User: The target is the bacterial ribonuclease VapC.

Target sequence: MIVVDTNTIAYLYLNSEKSAQAERLLQHEPHWLAPTLWKSEFRNVLALYLRKNLLTLDDALRIVRQAEALLQQNEYEVSSVQVLQLVAASDCSAYDCEFVALAKLRHIPLITADRKVLQAFPGIARSIEDFLG

Starting nanobody, numbered sequentially like the target: EVQLVESGGRLVRTGGSLRLSCAASGLTSSGYIWSWFRQAPGKEREVVADILSNGGVTWHADFVKGRFTISRDNAKNTVYLQMNSLKPEDTAVYYCARLEVSSFSAEYHWGQGTQVTVSS

Computed backbone of the complex, before any changes:
């Protein structure tokens, strides 16, 4: 089991340089967890594509349906206390710290490509490449 | 370049079963939704089922739920649609499609379609 950030989920549906890595990650470890915040963040990513006319509404709805099914039963609330303790100990946003908090609570790694998070929490956060070996 | 080839469409009786296949070639990227669509005479094309490119997550339209199953064979780079309990209203051309979205474009790749005819 791993915690993934919203961009890692997005790589599965919105092609980028990291999409191949995200697919290998899913094949290697199929049990992905995230804080419930991931849905709000993912909607905002899709909103950018809608505003740029890169997606139709129908396609965006199909994408979000698939992503929510992937994380079904693996979404968790996080403690405000734990999140704010991590914020106070780093330069990371409260949003980023929700993912770190969940990973810390569950004693599993956070898989992310975010360099700021990797630098701030090296005992918790790992890159996709580092995790795959 | 991506090419999708459907096969398996034919005439079947009401209540019968049929399996459609969609073989892909020329794939150069990853992270996609594979779909089956259908288009009946005089109707708009409609989505039947979706599968994430790695085969783990599926969705089926309500009008086929419990009767049709989308699946993927990772080794063969092939997507299937198992169709059971067929009804005359399932008569349509069935299309395999792949949606690729990047920061620069969104593109569908379509197969040519395969005819399914369900007789009473």
């Amino acid at each position: 089991m791993i915690v993934v950030d919203t961009n890692t989920i997005a790589y599965l549906y919105l092609n980028s340089e990291k999409s191949a890595q995200a697919e290998r990650l899913l094949q290697h470890e199929p049990h992905w967890l995230a804080p419930t915040l991931w849905k709000s963040e993912f909607r905002n990513v899709l909103a950018l594509y809608l505003r740029k006319n890169l997606l139709t509404l129908d396609d965006a709805l199909r994408i979000v349906r698939q992503a929510e099914a992937l994380l079904q039963q693996n979404e968790y609330e996080v403690s405000s206390v734990q999140v704010l303790q991590l914020v106070a100990a780093s330069d990371c946003s409260a949003y980023d710290c929700e993912f770190v908090a969940l990973a810390k609570l569950r004693h599993i790694p956070l898989i992310t490509a975010d360099r700021k998070v990797l630098q701030a929490f090296p005992g918790i956060a790992r890159s996709i490449e580092d995790f795959l070996g | 370049e991506v090419q999708l080839v459907e096969s398996g469409g034919r005439l079947v009786r009401t209540g019968g079963s049929l399996r459609l296949s969609c073989a892909a070639s020329g794939l150069t990227s990853s992270g996609y939704i594979w779909s089956w669509f259908r288009q009946a005479p005089g109707k708009e094309r409609e989505v039947v089922a979706d599968i994430l490119s790695n085969g783990g997550v599926t969705w089926h339209a309500d009008f086929v739920k419990g009767r049709f199953t989308i699946s993927r064979d990772n080794a063969k780079n092939t997507v299937y649609l198992q169709m059971n309990s067929l009804k005359p209203e399932d008569t349509a051309v069935y299309y395999c499609a792949r949606l690729e979205v990047s920061s620069f474009s969104a593109e569908y790749h379509w197969g040519q379609g395969t005819q399914v005819t369900v007789s009473s």

Reply: All structures and binding effects discussed here are predicted by computation rather than measured.

User: What does Y32H do in the binder's CDR1?

Reply: Y32 only grazes the target's L12, N15 and E23. With histidine, predicted affinity is essentially unchanged, and the starting design remains the parent sequence. H32 makes similarly faint contact with target L12 and Y13, so neither ring seems to contribute much.

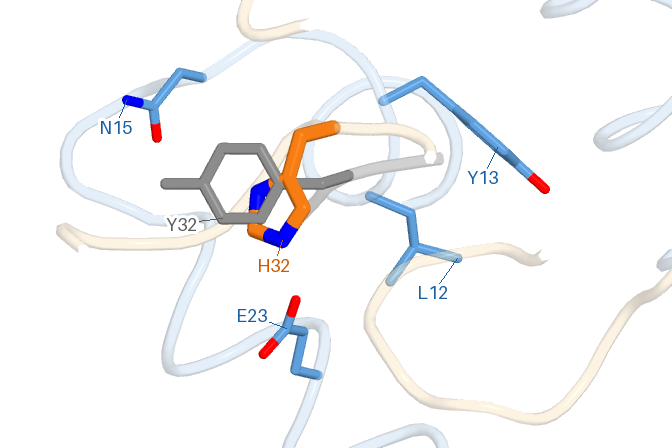
Y32H is shown with the old side chain in gray, the new one in orange, and target L12, Y13, N15 and E23 in blue. Each close-up shows one of several predicted models, with close polar atoms joined by dashes; the text follows the consensus of the predictions, so the two can differ.

User: What about L99A in CDR3?

Reply: L99 rests against the target's D59 and I63. The design underperforms in silico and is set aside. It has no reliable modelled pose, so its contacts are unknown, but alanine is probably too short to cover the surface that leucine does.

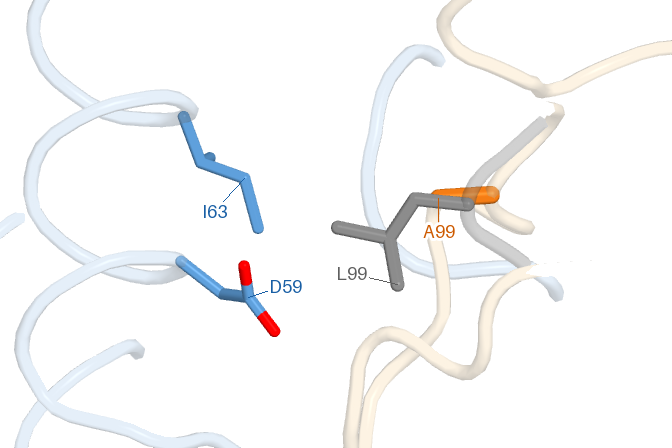
The L99A variant is laid onto the parent's pose beside target D59 and I63.

User: And S30N in CDR1?

Reply: S30 lightly touches target N15, A20 and E23. Predicted affinity holds steady, so serine stays. Asparagine packs against target E23 and hydrogen-bonds to it, while binder V57 gains a backbone hydrogen bond to target Q66. Such polar contacts may only repay the cost of displacing water.

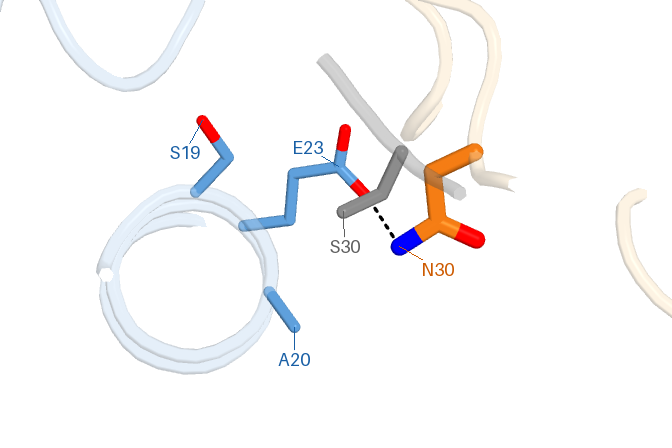
S30N appears with target S19, A20 and E23.

User: How does S105G in CDR3 fare?

Reply: S105 just brushes the target's L54. Predicted affinity increases, and this design becomes the parent sequence. Glycine has the same faint contact, and binder V57 gains a backbone hydrogen bond to target Q66. That bond also appears with S30N, to no benefit, so a likelier reason is that glycine lets CDR3 bend more comfortably.

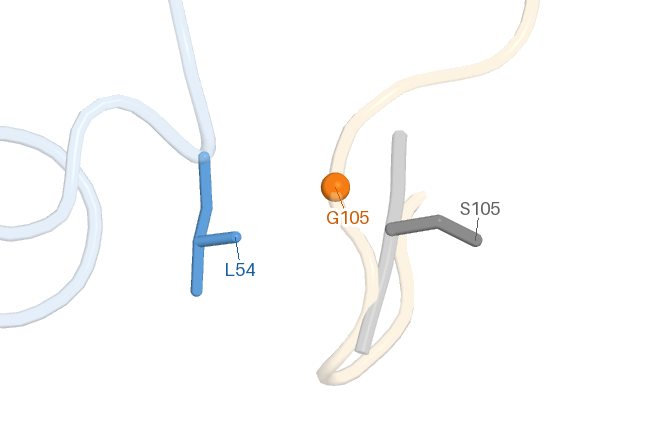
S105G is drawn beside target L54.

User: What happens with G31V+N54G+Y108T, one substitution in each CDR?

Reply: In the parent sequence, G31 makes a backbone hydrogen bond to target E23, and N54 lies against that same glutamate. Y108 packs against and hydrogen-bonds to target D59 and R62. The design outperforms its parent in silico, and all three substitutions carry forward.

V31 nestles among target L12, Y13, N15 and S19, with a backbone hydrogen bond to N15. G54 makes a backbone hydrogen bond to target E23, while T108 scarcely reaches the tyrosine's partners. Elsewhere, binder S30 gains a backbone hydrogen bond to target N15, and binder L99 gains packing against target R62 and I63. Binder D50 loses its salt bridge to target R62, and binder E100 its hydrogen bond to target N15. Valine filling empty space is a plausible explanation, but no substitution can be credited alone.

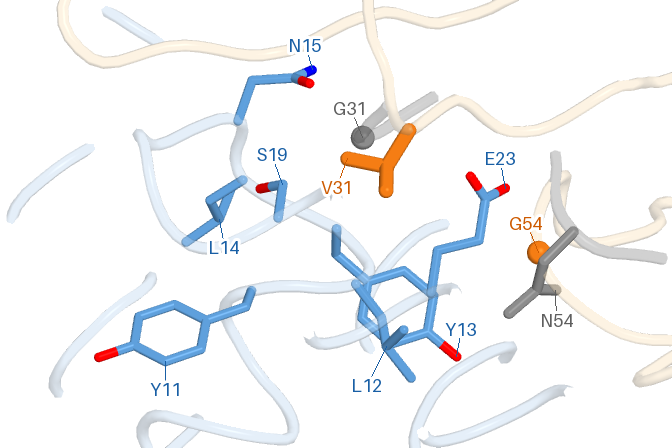
G31V and N54G are shown with target residues including L12, Y13, N15, S19 and E23.

User: What does G55D do in CDR2?

Reply: G55 skims the target's L26. Predicted affinity decreases sharply, so glycine stays. Aspartate presses against that leucine, binder D50 regains its salt bridge to target R62, and binder A106 packs against target L55. Despite these contacts, a side chain here may strain the turn, and a charge is a poor match for leucine.

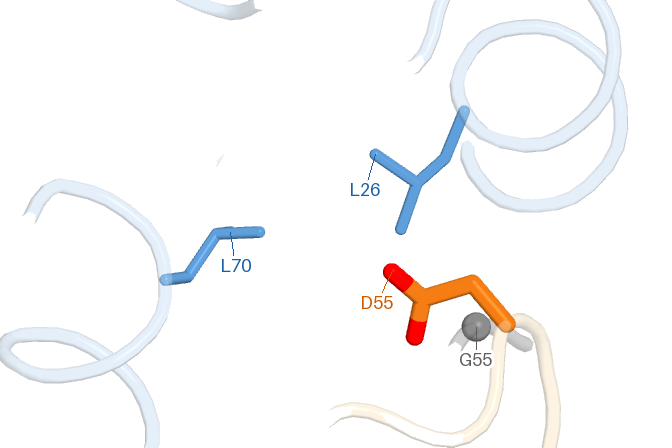
G55D appears with target L26 and L70.

User: How does S30N behave on the current parent sequence?

Reply: S30 now makes a backbone hydrogen bond to target N15. The design is about level with its parent in silico and is not kept. Asparagine preserves the bond, presumably because it depends little on the side chain.

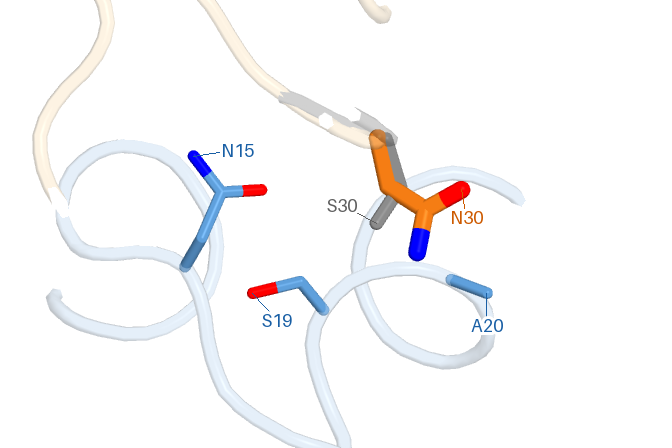
S30N is drawn with target N15, S19 and A20.

User: And A106V in CDR3?

Reply: A106 and target L54 share a hydrogen bond between their backbones. The design underperforms by a wide margin in silico and is dropped. Valine packs against target L55, but the backbone bond disappears, as does the contact of binder V31 with target Y13. The branched side chain probably pushes the loop out of position.

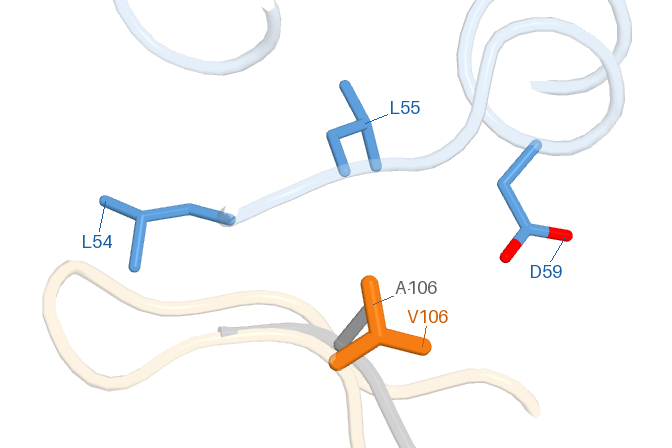
A106V is shown near target L54, L55 and D59.

User: What about G55L in CDR2?

Reply: G55 has only its glancing contact with target L26. Predicted affinity decreases steeply, and the parent sequence stands. Leucine packs against target L26 and P30, and binder D50 gains a backbone hydrogen bond to target Q66. Since charged and nonpolar replacements both do poorly, the turn probably needs glycine's small size or unusual backbone angles.

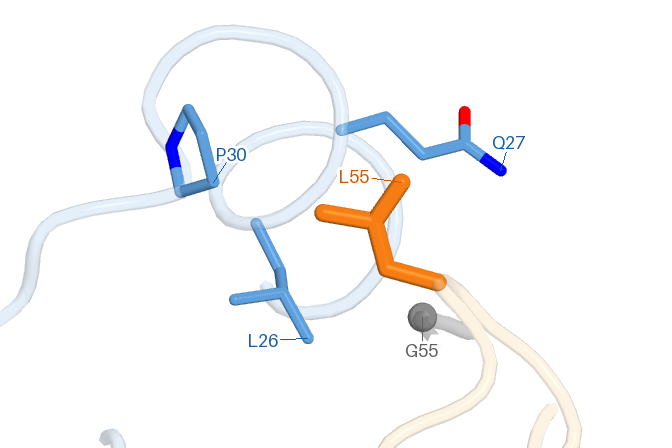
G55L appears beside target L26, Q27 and P30.

User: What comes of W34M in CDR1?

Reply: W34 has no consistent contact with the target. Predicted affinity increases, making this design the parent sequence. Methionine has no consistent contact either, and binder S30 loses its backbone hydrogen bond to target N15, so the contacts do not explain the gain. This position usually faces a nanobody's core, where methionine might support CDR1 better.

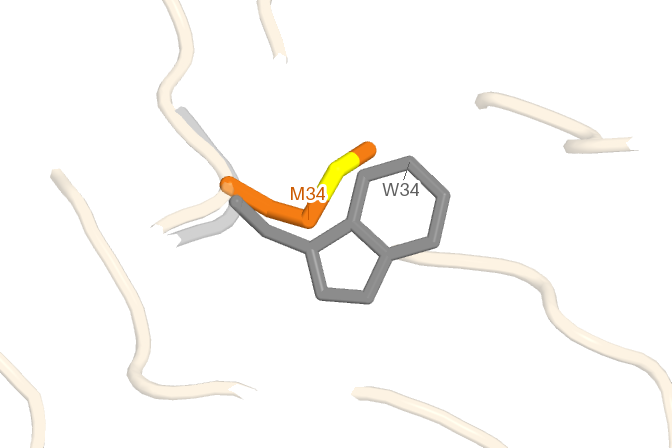
W34M is shown with no target residue near enough to draw.

User: How does L52K in CDR2 fare?

Reply: L52 sits against the target's L12 and Y13. There is a large decrease in predicted affinity, so leucine stays. Lysine keeps that packing and adds a hydrogen bond to the backbone of target L12 and a salt bridge to target E23, while binder D50 loses its hydrogen bond to target Q66. Burying a charge in this nonpolar patch probably costs more than the new bonds return.

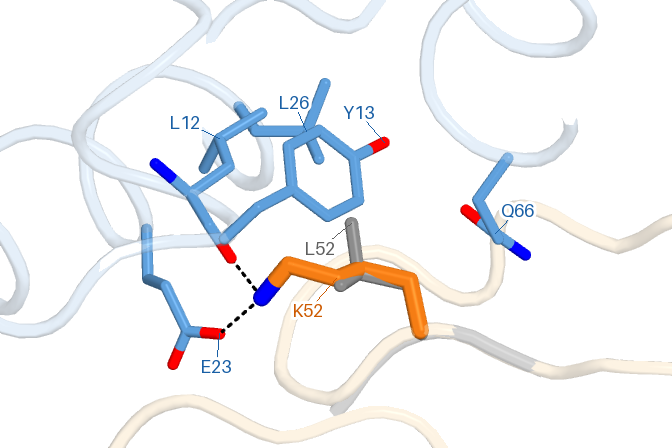
L52K is drawn with target L12, Y13, E23, L26 and Q66.

User: What about S30N+G54K+V57F, across CDR1 and CDR2?

Reply: S30 grazes target N15 and E23, and G54 grazes target E23 and Q27. V57 packs against target A69 and L70 and makes a backbone hydrogen bond to target Q66. The design underperforms heavily in silico and is discarded.

N30 now leans on target N15, while K54 packs against target E23 and makes backbone hydrogen bonds to it and to target Q27. F57 keeps valine's packing partners but loses the hydrogen bond. S30N is neutral on earlier parents, so suspicion falls on the added bulk at binder position 54 or 57, without distinguishing them.

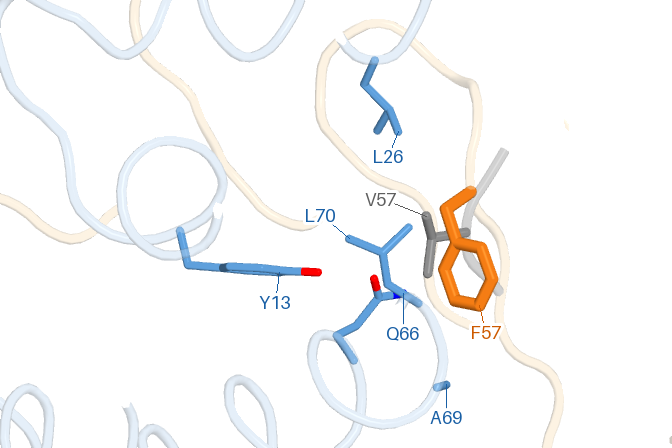
V57F is shown among target Y13, L26, Q66, A69 and L70.

User: And V31P+F104R+G105E, in CDR1 and CDR3?

Reply: V31 contacts target L12, Y13, N15, S19 and E23, with a backbone hydrogen bond to N15. F104 and G105 only brush target L54. Predicted affinity decreases greatly, and none of the substitutions is kept.

P31 loses the hydrogen bond and the packing against target Y13 and N15, while R104 and E105 remain peripheral. Binder S30 gains a hydrogen bond to target N15, and binder D50 loses one to target Q66. Proline lacks a backbone amide hydrogen, which could explain the decline, though the CDR3 substitutions may share the blame.

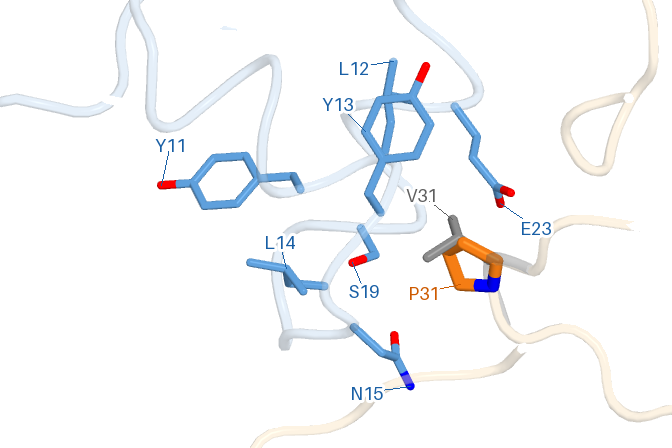
V31P appears with target residues including L12, Y13, N15, S19 and E23.

User: What does D50Y do in CDR2?

Reply: D50 forms a salt bridge with target R65 and both packs against and hydrogen-bonds to target Q66. In silico, the design underperforms severely, so aspartate stays. No dependable pose emerges from which to read new contacts. Tyrosine removes the negative charge and is probably too large for this site.

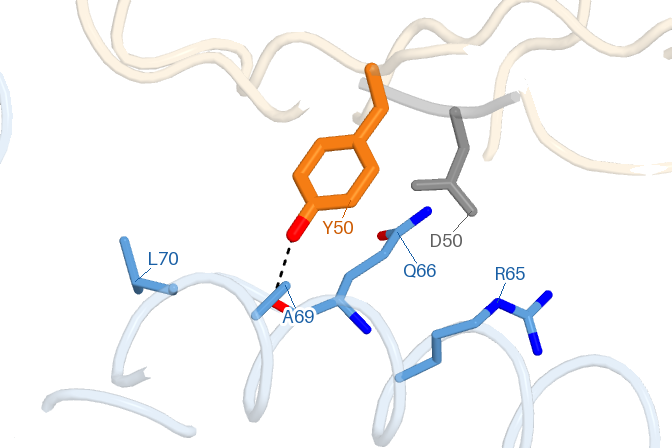
D50Y is drawn with target R65, Q66, A69 and L70.

User: How about E100N in CDR3?

Reply: E100 hardly reaches target N15 in this parent sequence. Predicted affinity stays about the same, and glutamate is retained. Asparagine makes equally slight contact, suggesting that the charge here matters little.

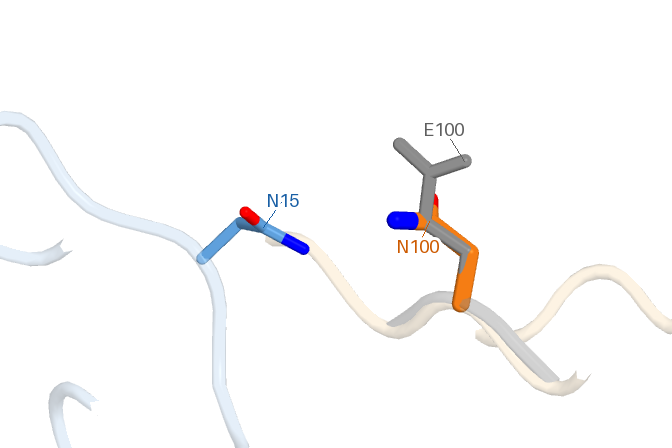
E100N is shown beside target N15.

User: What happens with S30M+G105P+T108L, in CDR1 and CDR3?

Reply: All three original residues make only light contact: S30 with target N15 and E23, G105 with target L54, and T108 with target D59. Predicted affinity decreases sharply, leaving the parent sequence in place.

M30 packs against target N15, P105 skims target N53 and L54, and L108 skims target D59 and R62. That arginine loses both its hydrogen bond with binder S35 and its packing with binder L99. Proline may distort CDR3 where glycine is favored, but its effect is not isolated.

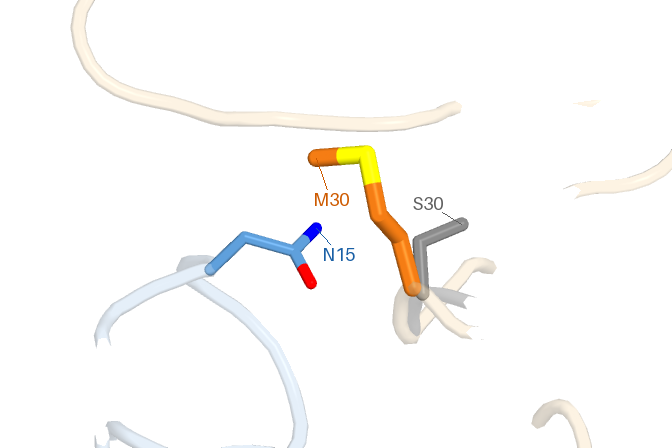
S30M appears next to target N15.

User: And T108R in CDR3?

Reply: T108 sits at the edge of contact with target D59. The design roughly matches its parent in silico and is not carried forward. Arginine forms a salt bridge with that aspartate, and binder A106 gains packing against target L55. The cost of desolvating and ordering a long, charged side chain may cancel the benefit.

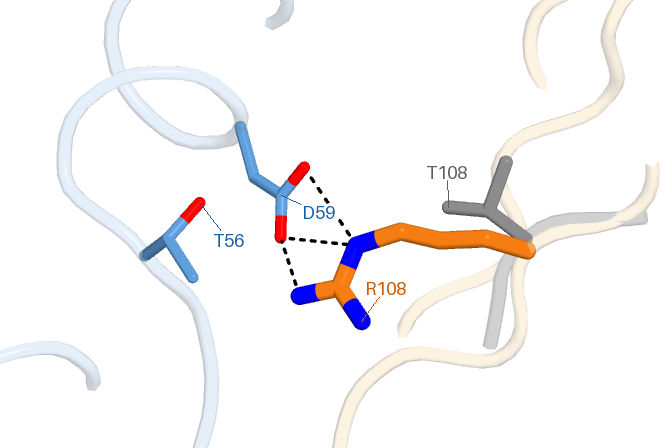
T108R is drawn with target T56 and D59.

User: Which design is best overall, and what does this target want from a binder?

Reply: The best carries G31V+W34M+N54G+S105G+Y108T and far outperforms the starting design in silico, with a confidently predicted interface.

Its sequence: EVQLVESGGRLVRTGGSLRLSCAASGLTSSVYIMSWFRQAPGKEREVVADILSGGGVTWHADFVKGRFTISRDNAKNTVYLQMNSLKPEDTAVYYCARLEVSSFGAETHWGQGTQVTVSS

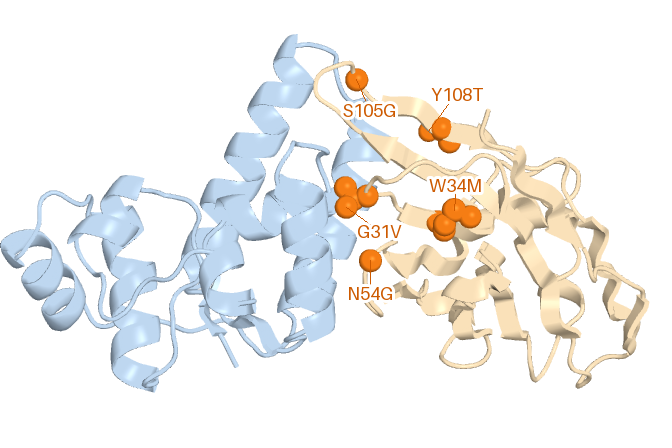
The whole final complex is shown with the target in pale blue, the binder in pale orange, and side chains that differ from the start as orange spheres.

The predictions favor aliphatic side chains at the main packing sites. Binder V31, I33 and L52 gather around target Y13, and binder V57 covers target A69 and L70. In CDR3, L99 lies against target D59, R62 and I63, and V101 against target L14, Y49 and L55. The binder's aromatic F37 and W59 rest on target R62 and R65, respectively.

They also favor short polar side chains: binder D50 for target R65 and Q66, binder S35 for target R62, and binder S53 for target E23. Backbone hydrogen bonds tie binder V31 and V101 to target N15, binder V57 to target Q66, and binder A106 to target L54.

Within the binder, the predictions prefer glycine at 55 and 105, alanine at 106 and methionine at 34, while tolerating the single substitutions tried at 30, 32, 100 and 108. They argue against trimming L99, putting lysine at 52, adding bulk at 50, 55 or 106 and, less certainly, placing proline at 31 or 105. An added contact often brings no predicted gain, and seems to matter less than preserving loop shape and keeping charge out of the nonpolar patches.